Mutating a minibinder against a YCII-related domain-containing protein

The target is a YCII-related domain-containing protein from Phycisphaerales: MASRQIILFQPSDPEDASAGMVELGSPGSIEQKLRAYNIAADGGKGALGTISLYGPGLVIEVPSASDQVNQLMASVDDEETAWPVLARICREQGWKLMDPESGRTFM

The starting design is a minibinder of 79 residues: MSREQRELLRIIEEYGVRLDDRGRVVLGSEVERYGLTEREIEQLAFLARLVARVRRIFSAYLDSLRRQAQSVIDRIRRR

This is the structural model for those sequences.
């Protein structure tokens, strides 16, 4: 089954996502934040240089080799389950989603 | 992929961090020649995969990706 790839980032200007972006935090702080949304590691080893966090209908890859994370990649397997969770994250953390196919930002 | 994205990917590849036709990371001899640390390899690998996945980028995001890659490259060059 094909999953949909989405990029998560934090814009420097919440009113204009194209104006720039800021870092999201450290890998550990991001892992802590995402735990509140039932998105967490399953105890296994991640891919090279990433931590894979598993959530409702989605997997988020967090780059773990940098102290400052600028973006995350999400793979959405079940849109009906994942979109409400992603929308909540964006609303509460001030993050936005970008569709890498079209380059458009939303939420 | 845009010319700018392809050029950024080519710059990363010069340090030995490449992608195969399925998007998986493949390391070349340049990694050893330049003395890349495991951390630097991991940083460039993630950036390469990210640059390769994005078909259309607004310029602020591409600038961020370029700065992230250049930061790693500058550390390598300073050695």
């Amino acid at each position: 089954m094909a999953s949909r790839q989405i990029i998560l980032f934090q814009p420097s200007d919440p009113e204009d996502a194209s104006a720039g972006m800021v870092e999201l935090g450290s890998p550990g702080s991001i892992e802590q934040k995402l735990r509140a949304y039932n998105i967490a590691a399953d105890g296994g080893k991640g891919a090279l240089g990433t931590i894979s966090l598993y959530g409702p209908g989605l997997v988020i890859e967090v780059p773990s080799a940098s102290d400052q994370v600028n973006q995350l990649m999400a793979s959405v397997d079940d849109e009906e389950t994942a979109w409400p969770v992603l929308a909540r994250i964006c609303r509460e953390q001030g993050w936005k989603l970008m569709d890498p196919e079209s380059g458009r930002t939303f939420m | 992929m845009s010319r700018e994205q392809r050029e950024l990917l080519r710059i990363i590849e010069e340090y030995g961090v490449r992608l195969d036709d399925r998007g998986r990371v493949v390391l070349g001899s340049e990694v050893e020649r330049y003395g890349l640390t495991e951390r630097e390899i991991e940083q460039l690998a993630f950036l390469a995969r990210l640059v390769a996945r994005v078909r259309r980028i607004f310029s602020a995001y591409l600038d961020s990706l370029r700065r992230q890659a250049q930061s790693v490259i500058d550390r390598i060059r300073r050695r």

The site centres on target strands bearing I7, F9, M73 and M98, bordered by loops. The binder's third helix lays F46 and L50 against this surface, while its R39, E42 and Q43 gather around target A65. The following binder loop runs along target P100 to S102, and the fourth helix brings Y61 and Q68 up to target Q71.

Every structure and every effect on binding described here is computed by a predictive model, not measured. Each step is compared with the working design, the best one so far.

Step 1. R39->T and L50->N together make predicted binding weaker. Binder R39 had a hydrogen bond to the backbone of target A65 and a salt bridge to target D67, while binder L50 lay against target I7, Q71 and M73. The model cannot place the variant reliably. Threonine's short reach or asparagine's polarity could be responsible, and both are discarded.

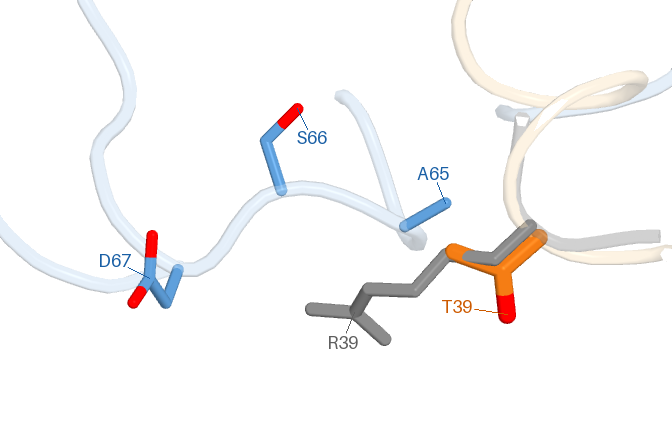
R39->T near target A65, S66 and D67, with the old side chain gray, the new one orange and target residues blue. Dashes in these pictures mark polar contacts in a single prediction; only those that persist from model to model count as bonds in the text.

Step 2. Q68->K, in the fourth helix, is inferior by the score. The glutamine hydrogen-bonded to target N70 and Q71, and with lysine no dependable complex emerges. An amide can both donate and accept hydrogen bonds, whereas lysine only donates and adds a charge, which may suit these partners less.

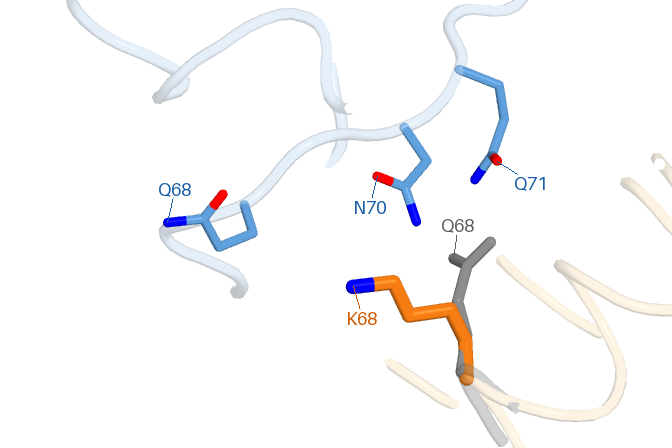
Binder Q68->K beside the target's Q68, N70 and Q71.

Step 3. With L65->H, also in the fourth helix, the design is less likely to bind, by the model. The leucine only grazed target Q71, and the variant's placement is uncertain. So slight a contact does not explain the loss.

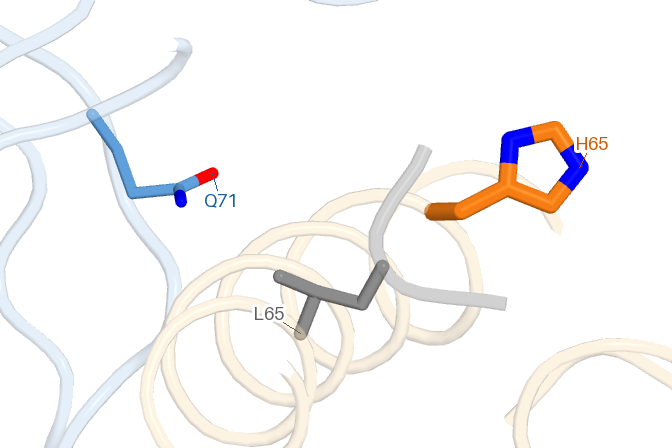
L65->H near target Q71, with the variant overlaid on the earlier design's pose.

Step 4. E42->D with Q68->E leaves predicted binding essentially unchanged. The shorter D42 still meets target G49 and A65 but loses target L48, and E68 keeps the hydrogen bond to target N70 only. Elsewhere, binder R53 gains a salt bridge to target E101 and binder Y61 a hydrogen bond to target Q71, while binder F58 leaves target T105. Gains and losses may cancel, and the starting sequence remains the working design.

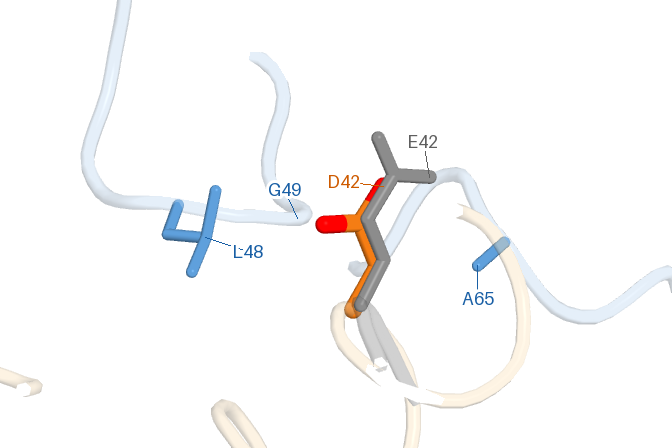
E42->D with target L48, G49 and A65.

Step 5. The pair R49->Y and Y61->A underperforms in silico. Binder R49 formed a salt bridge with target E61, and the binder's Y61 ring sat among target I7, M21, Q71 and M98. With both the charge and that ring removed, the model finds no convincing arrangement. Either loss could account for this.

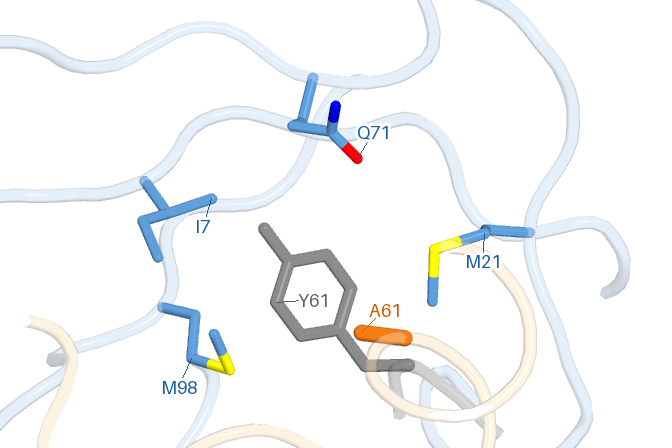
Y61->A among target I7, M21, Q71 and M98, with the variant overlaid on the earlier design's pose.

Step 6. After E42->I and Q68->D, predicted binding is reduced. Binder E42 rested on target L48, G49 and A65, and binder Q68 bonded to target N70 and Q71; the new contacts cannot be read reliably. Branched isoleucine may fit poorly, or aspartate may fall short of its partners.

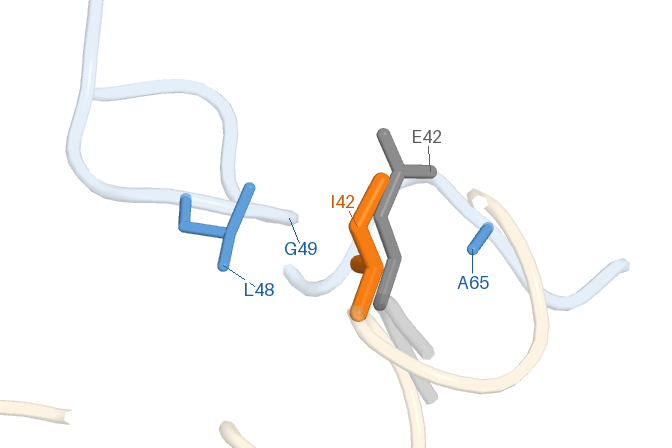
E42->I with target L48, G49 and A65.

Step 7. Y61->F makes predicted binding much stronger. Phenylalanine touches the same target residues as tyrosine, I7, M21, Q71 and M98, so the contacts alone do not explain the gain. The only chemical difference is the hydroxyl, and a plausible inference is that this largely nonpolar pocket welcomes the ring but makes a polar group costly to bury. F61 enters the working design.

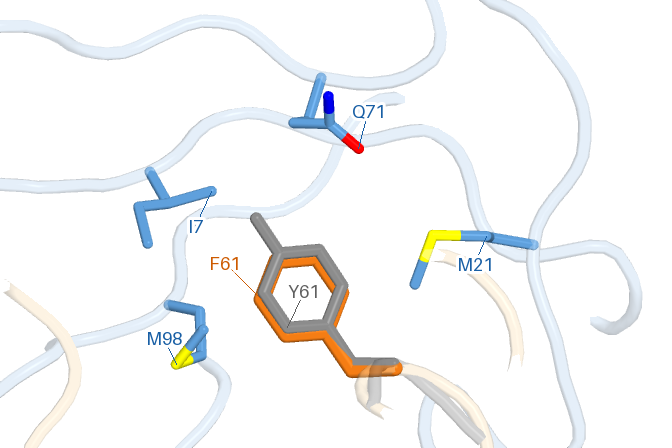
Y61->F among target I7, M21, Q71 and M98.

Step 8. I11->M, in the first helix, is far inferior by the score. Neither side chain has a lasting contact with the target, although binder Q43 loses its hydrogen bond to target S66. The effect may pass through the binder's own packing, but the contacts leave the cause unclear.

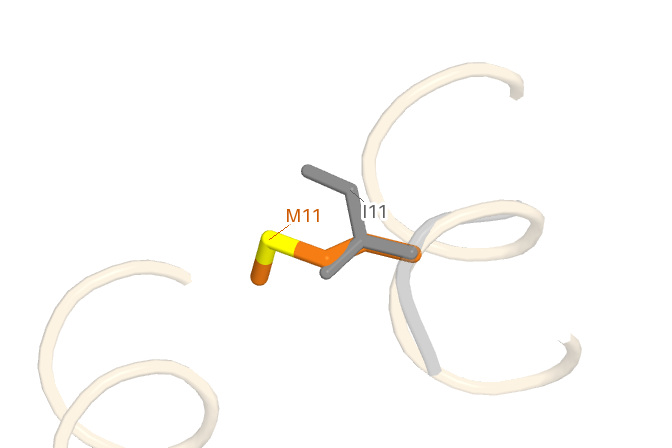
I11->M, with no target residue close enough to be drawn.

Step 9. Combining R53->F and F58->L greatly reduces predicted binding. At the end of the third helix, F53 lies against target Q5, M73 and P100 but lacks arginine's hydrogen bond to Q5. In the binder loop, F58 rested on target F9 and S18, whereas L58 merely brushes target A17, G103 and T105. Either the lost bond or the looser packing may matter, and a new contact between binder V25 and target L48 does not compensate.

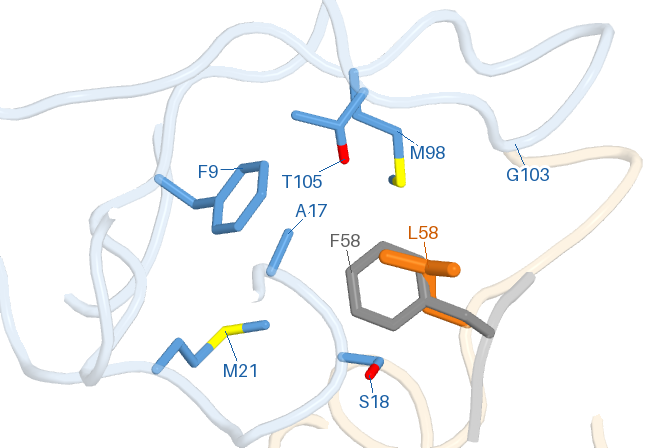
F58->L with target F9, A17, S18, G103 and T105 among its neighbours.

Step 10. F61->I underperforms by a wide margin in silico. Isoleucine keeps target M21 and M98 but no longer reaches target I7 and Q71. Binder F46 also loses target Q71 and M73, and binder Q43 its bond to target S66, despite added packing at target L48 and A65. Being nonpolar seems insufficient here: the ring's length and flat shape probably count too.

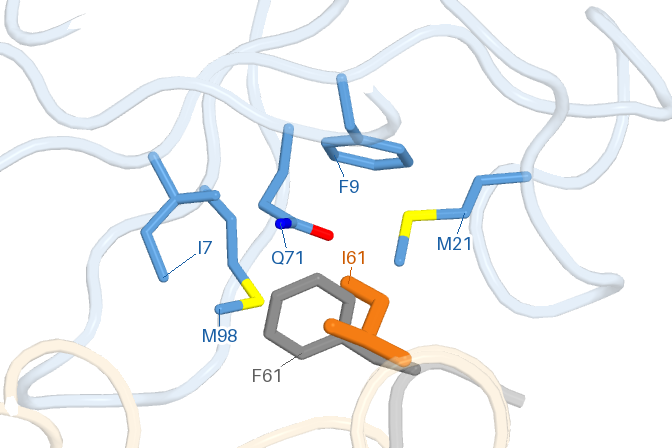
F61->I among target I7, F9, M21, Q71 and M98.

Step 11. With F61->T, predicted binding is much weaker. A small polar side chain replaces the ring that spanned target I7, M21, Q71 and M98, and the model no longer settles on a complex. This agrees with a pocket that prefers a large nonpolar occupant, and F61 stays.

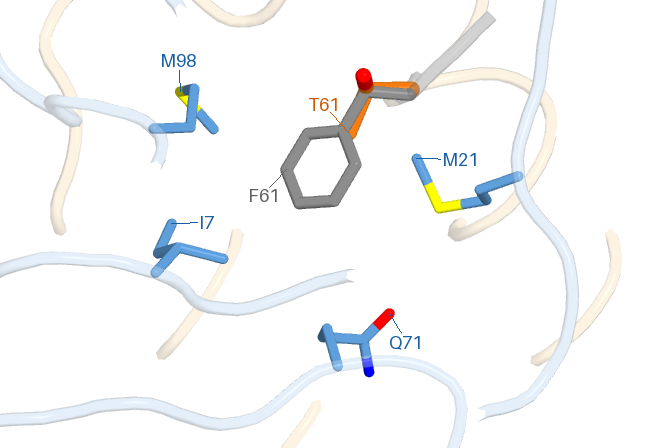
F61->T among target I7, M21, Q71 and M98, with the variant overlaid on the earlier design's pose.

Step 12. E42->L and F46->M, both in the third helix, leave the design far less likely to bind, by the model. L42 retains target L48 and G49 and adds target A65. However, where F46 covered target T50, P63, Q71 and M73, methionine holds only P63. Binder L50 also loses target M73, while binder R49 gains a bond to the backbone of target L48. The missing ring is the likelier cause, though it is not tested alone.

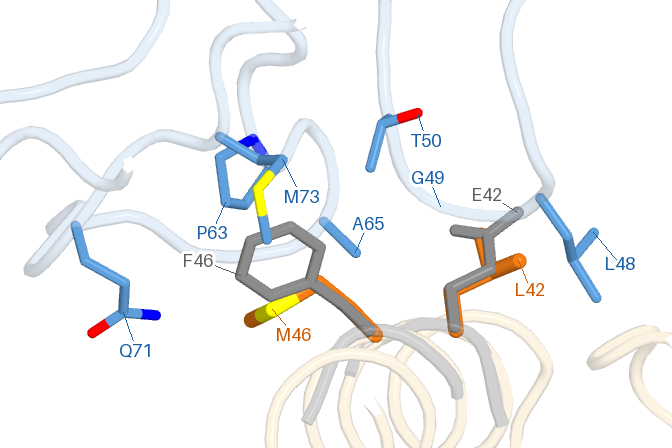
F46->M and E42->L with target L48, G49, T50, P63, A65, Q71 and M73.

Step 13. R56->L with Q68->Y is markedly inferior by the score. In the binder loop, R56 leaned on target S102, while binder Q68 touched target N70 and hydrogen-bonded to target Q71. The variant has no trustworthy placement. Both sites may prefer flexible polar side chains, but the two effects cannot be separated.

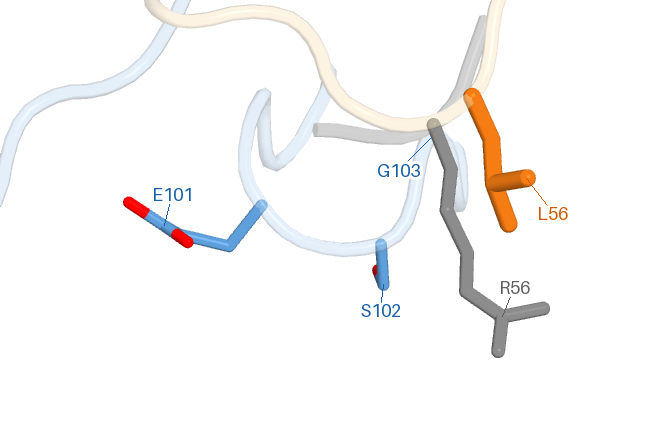
R56->L beside target E101, S102 and G103.

Step 14. With E40->D and Q43->E, in the third helix, predicted binding is improved. Binder position 40 makes no persistent target contact before or after. Q43 hydrogen-bonded to target S66 and the backbone of target A65, whereas E43 simply rests against both. Losing hydrogen bonds does not explain a gain, and neither mutation can be credited alone. Both join F61 in the working design.

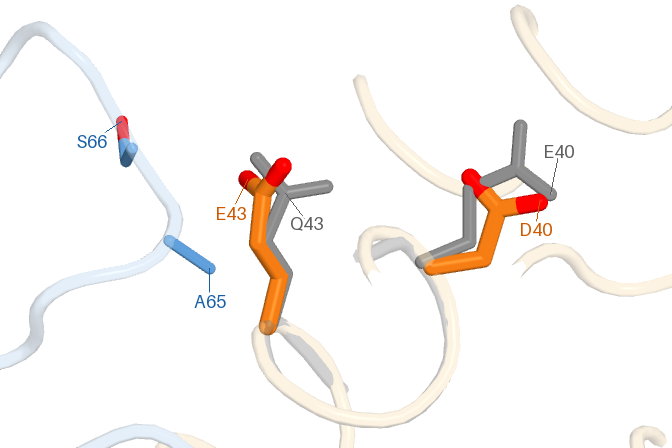
Q43->E and E40->D, shown with target A65 and S66.

Step 15. R39->M sharply reduces predicted binding. The arginine lay against target A65 and donated a hydrogen bond to its backbone, and the variant cannot be positioned with confidence. Methionine is long but has neither that donor nor a positive charge. Arginine's charged tip therefore seems important, which also fits the threonine variant in step 1.

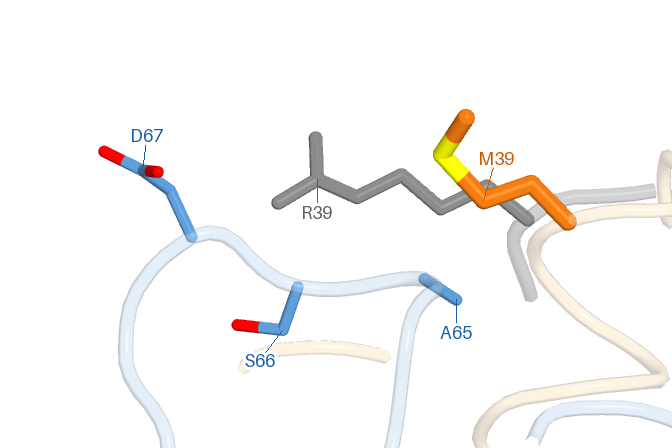
R39->M near target A65, S66 and D67.

Step 16. I57->T, in the binder loop, outperforms the working design in silico. Isoleucine only skimmed target G103, whereas threonine sits against target M98, and binder V54 gives up its contact with target P100. The smaller, more polar residue may let the loop settle more favorably. T57 is carried forward.

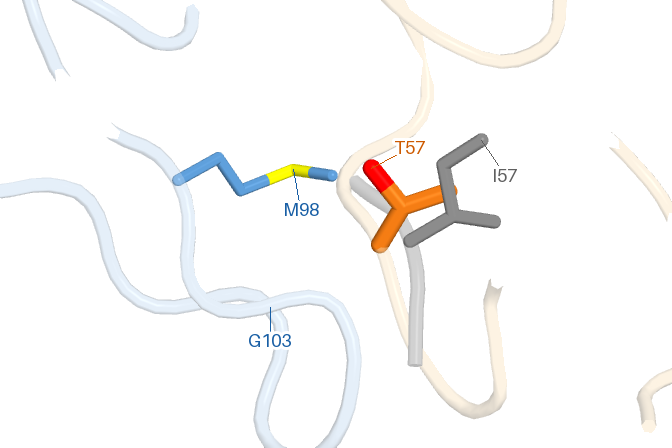
I57->T with target M98 and G103.

Step 17. Predicted binding is far weaker with F46->V and R55->W. Binder F46 covered target T50, P63 and M73, while binder R55 made a salt bridge to target E101 and a backbone hydrogen bond to target P100. No reliable complex is found for the variant. Valine probably cannot cover the ring's area and tryptophan cannot supply the charge, so either may contribute.

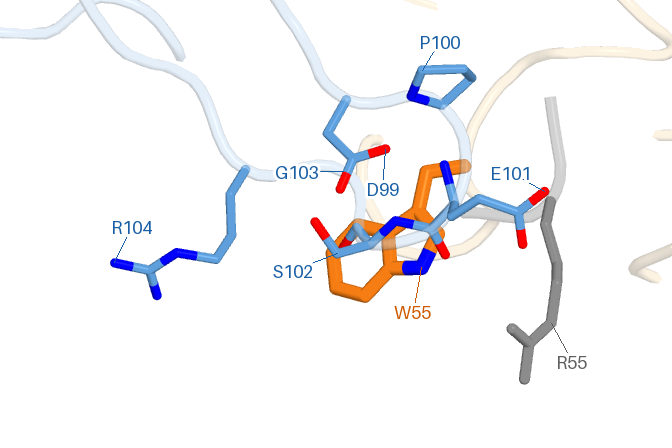
R55->W along target D99 to R104, with the variant overlaid on the earlier design's pose.

Step 18. R53->D is inferior by the score. Arginine hydrogen-bonded to target Q5, formed a salt bridge with target E61 and lay on target M73. Aspartate scarcely reaches target Q5, M73 and P100, and binder F46 loses target M73 too. A short acid probably suits this spot poorly because it lacks reach and carries the same charge as target E61. R53 is retained.

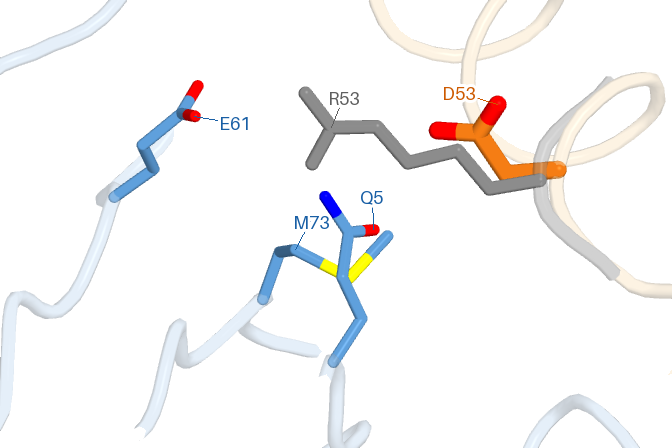
R53->D with target Q5, E61 and M73.

The best design is the one from step 16, carrying E40->D, Q43->E, I57->T and Y61->F. Its predicted binding is much stronger than that of the start, and its interface is modelled with confidence.

Its sequence is: MSREQRELLRIIEEYGVRLDDRGRVVLGSEVERYGLTERDIEELAFLARLVARVRRTFSAFLDSLRRQAQSVIDRIRRR

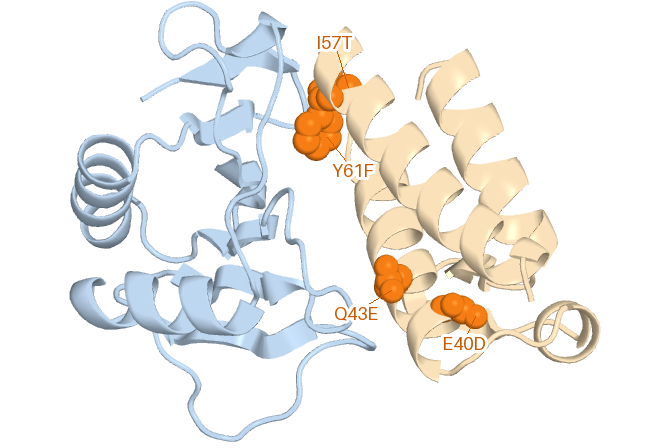
The final complex, with the target pale blue, the binder pale orange and the side chains that differ from the start as orange spheres.

The predictions favor a nonpolar centre with aromatic rings. The clearest preference is for phenylalanine at binder position 61, among target I7, M21, Q71 and M98, where tyrosine, isoleucine and threonine all fare much worse. Binder F46 on target P63 and M73, L50 on target I7 and M73, and F58 on target F9 complete this centre, although the evidence for them comes only from paired mutations.

Around that centre, the predictions favor arginine at binder position 39, reaching the backbone of target A65, and at 53, reaching target Q5 and E61. Less directly, they support keeping binder R49 and R55 opposite target E61 and E101. They also favor threonine at binder position 57 beside target M98, and binder D40 and E43 as a pair. Glutamine suits binder position 68, next to target N70 and Q71, with glutamate tolerated in one pairing.

By the model, the changes to avoid are shrinking the central rings, putting polar groups in the nonpolar pocket, and replacing the interface arginines with neutral or acidic residues. Binder I11 and L65 also call for care, since mutations there reduce predicted binding even though these residues have little or no contact with the target.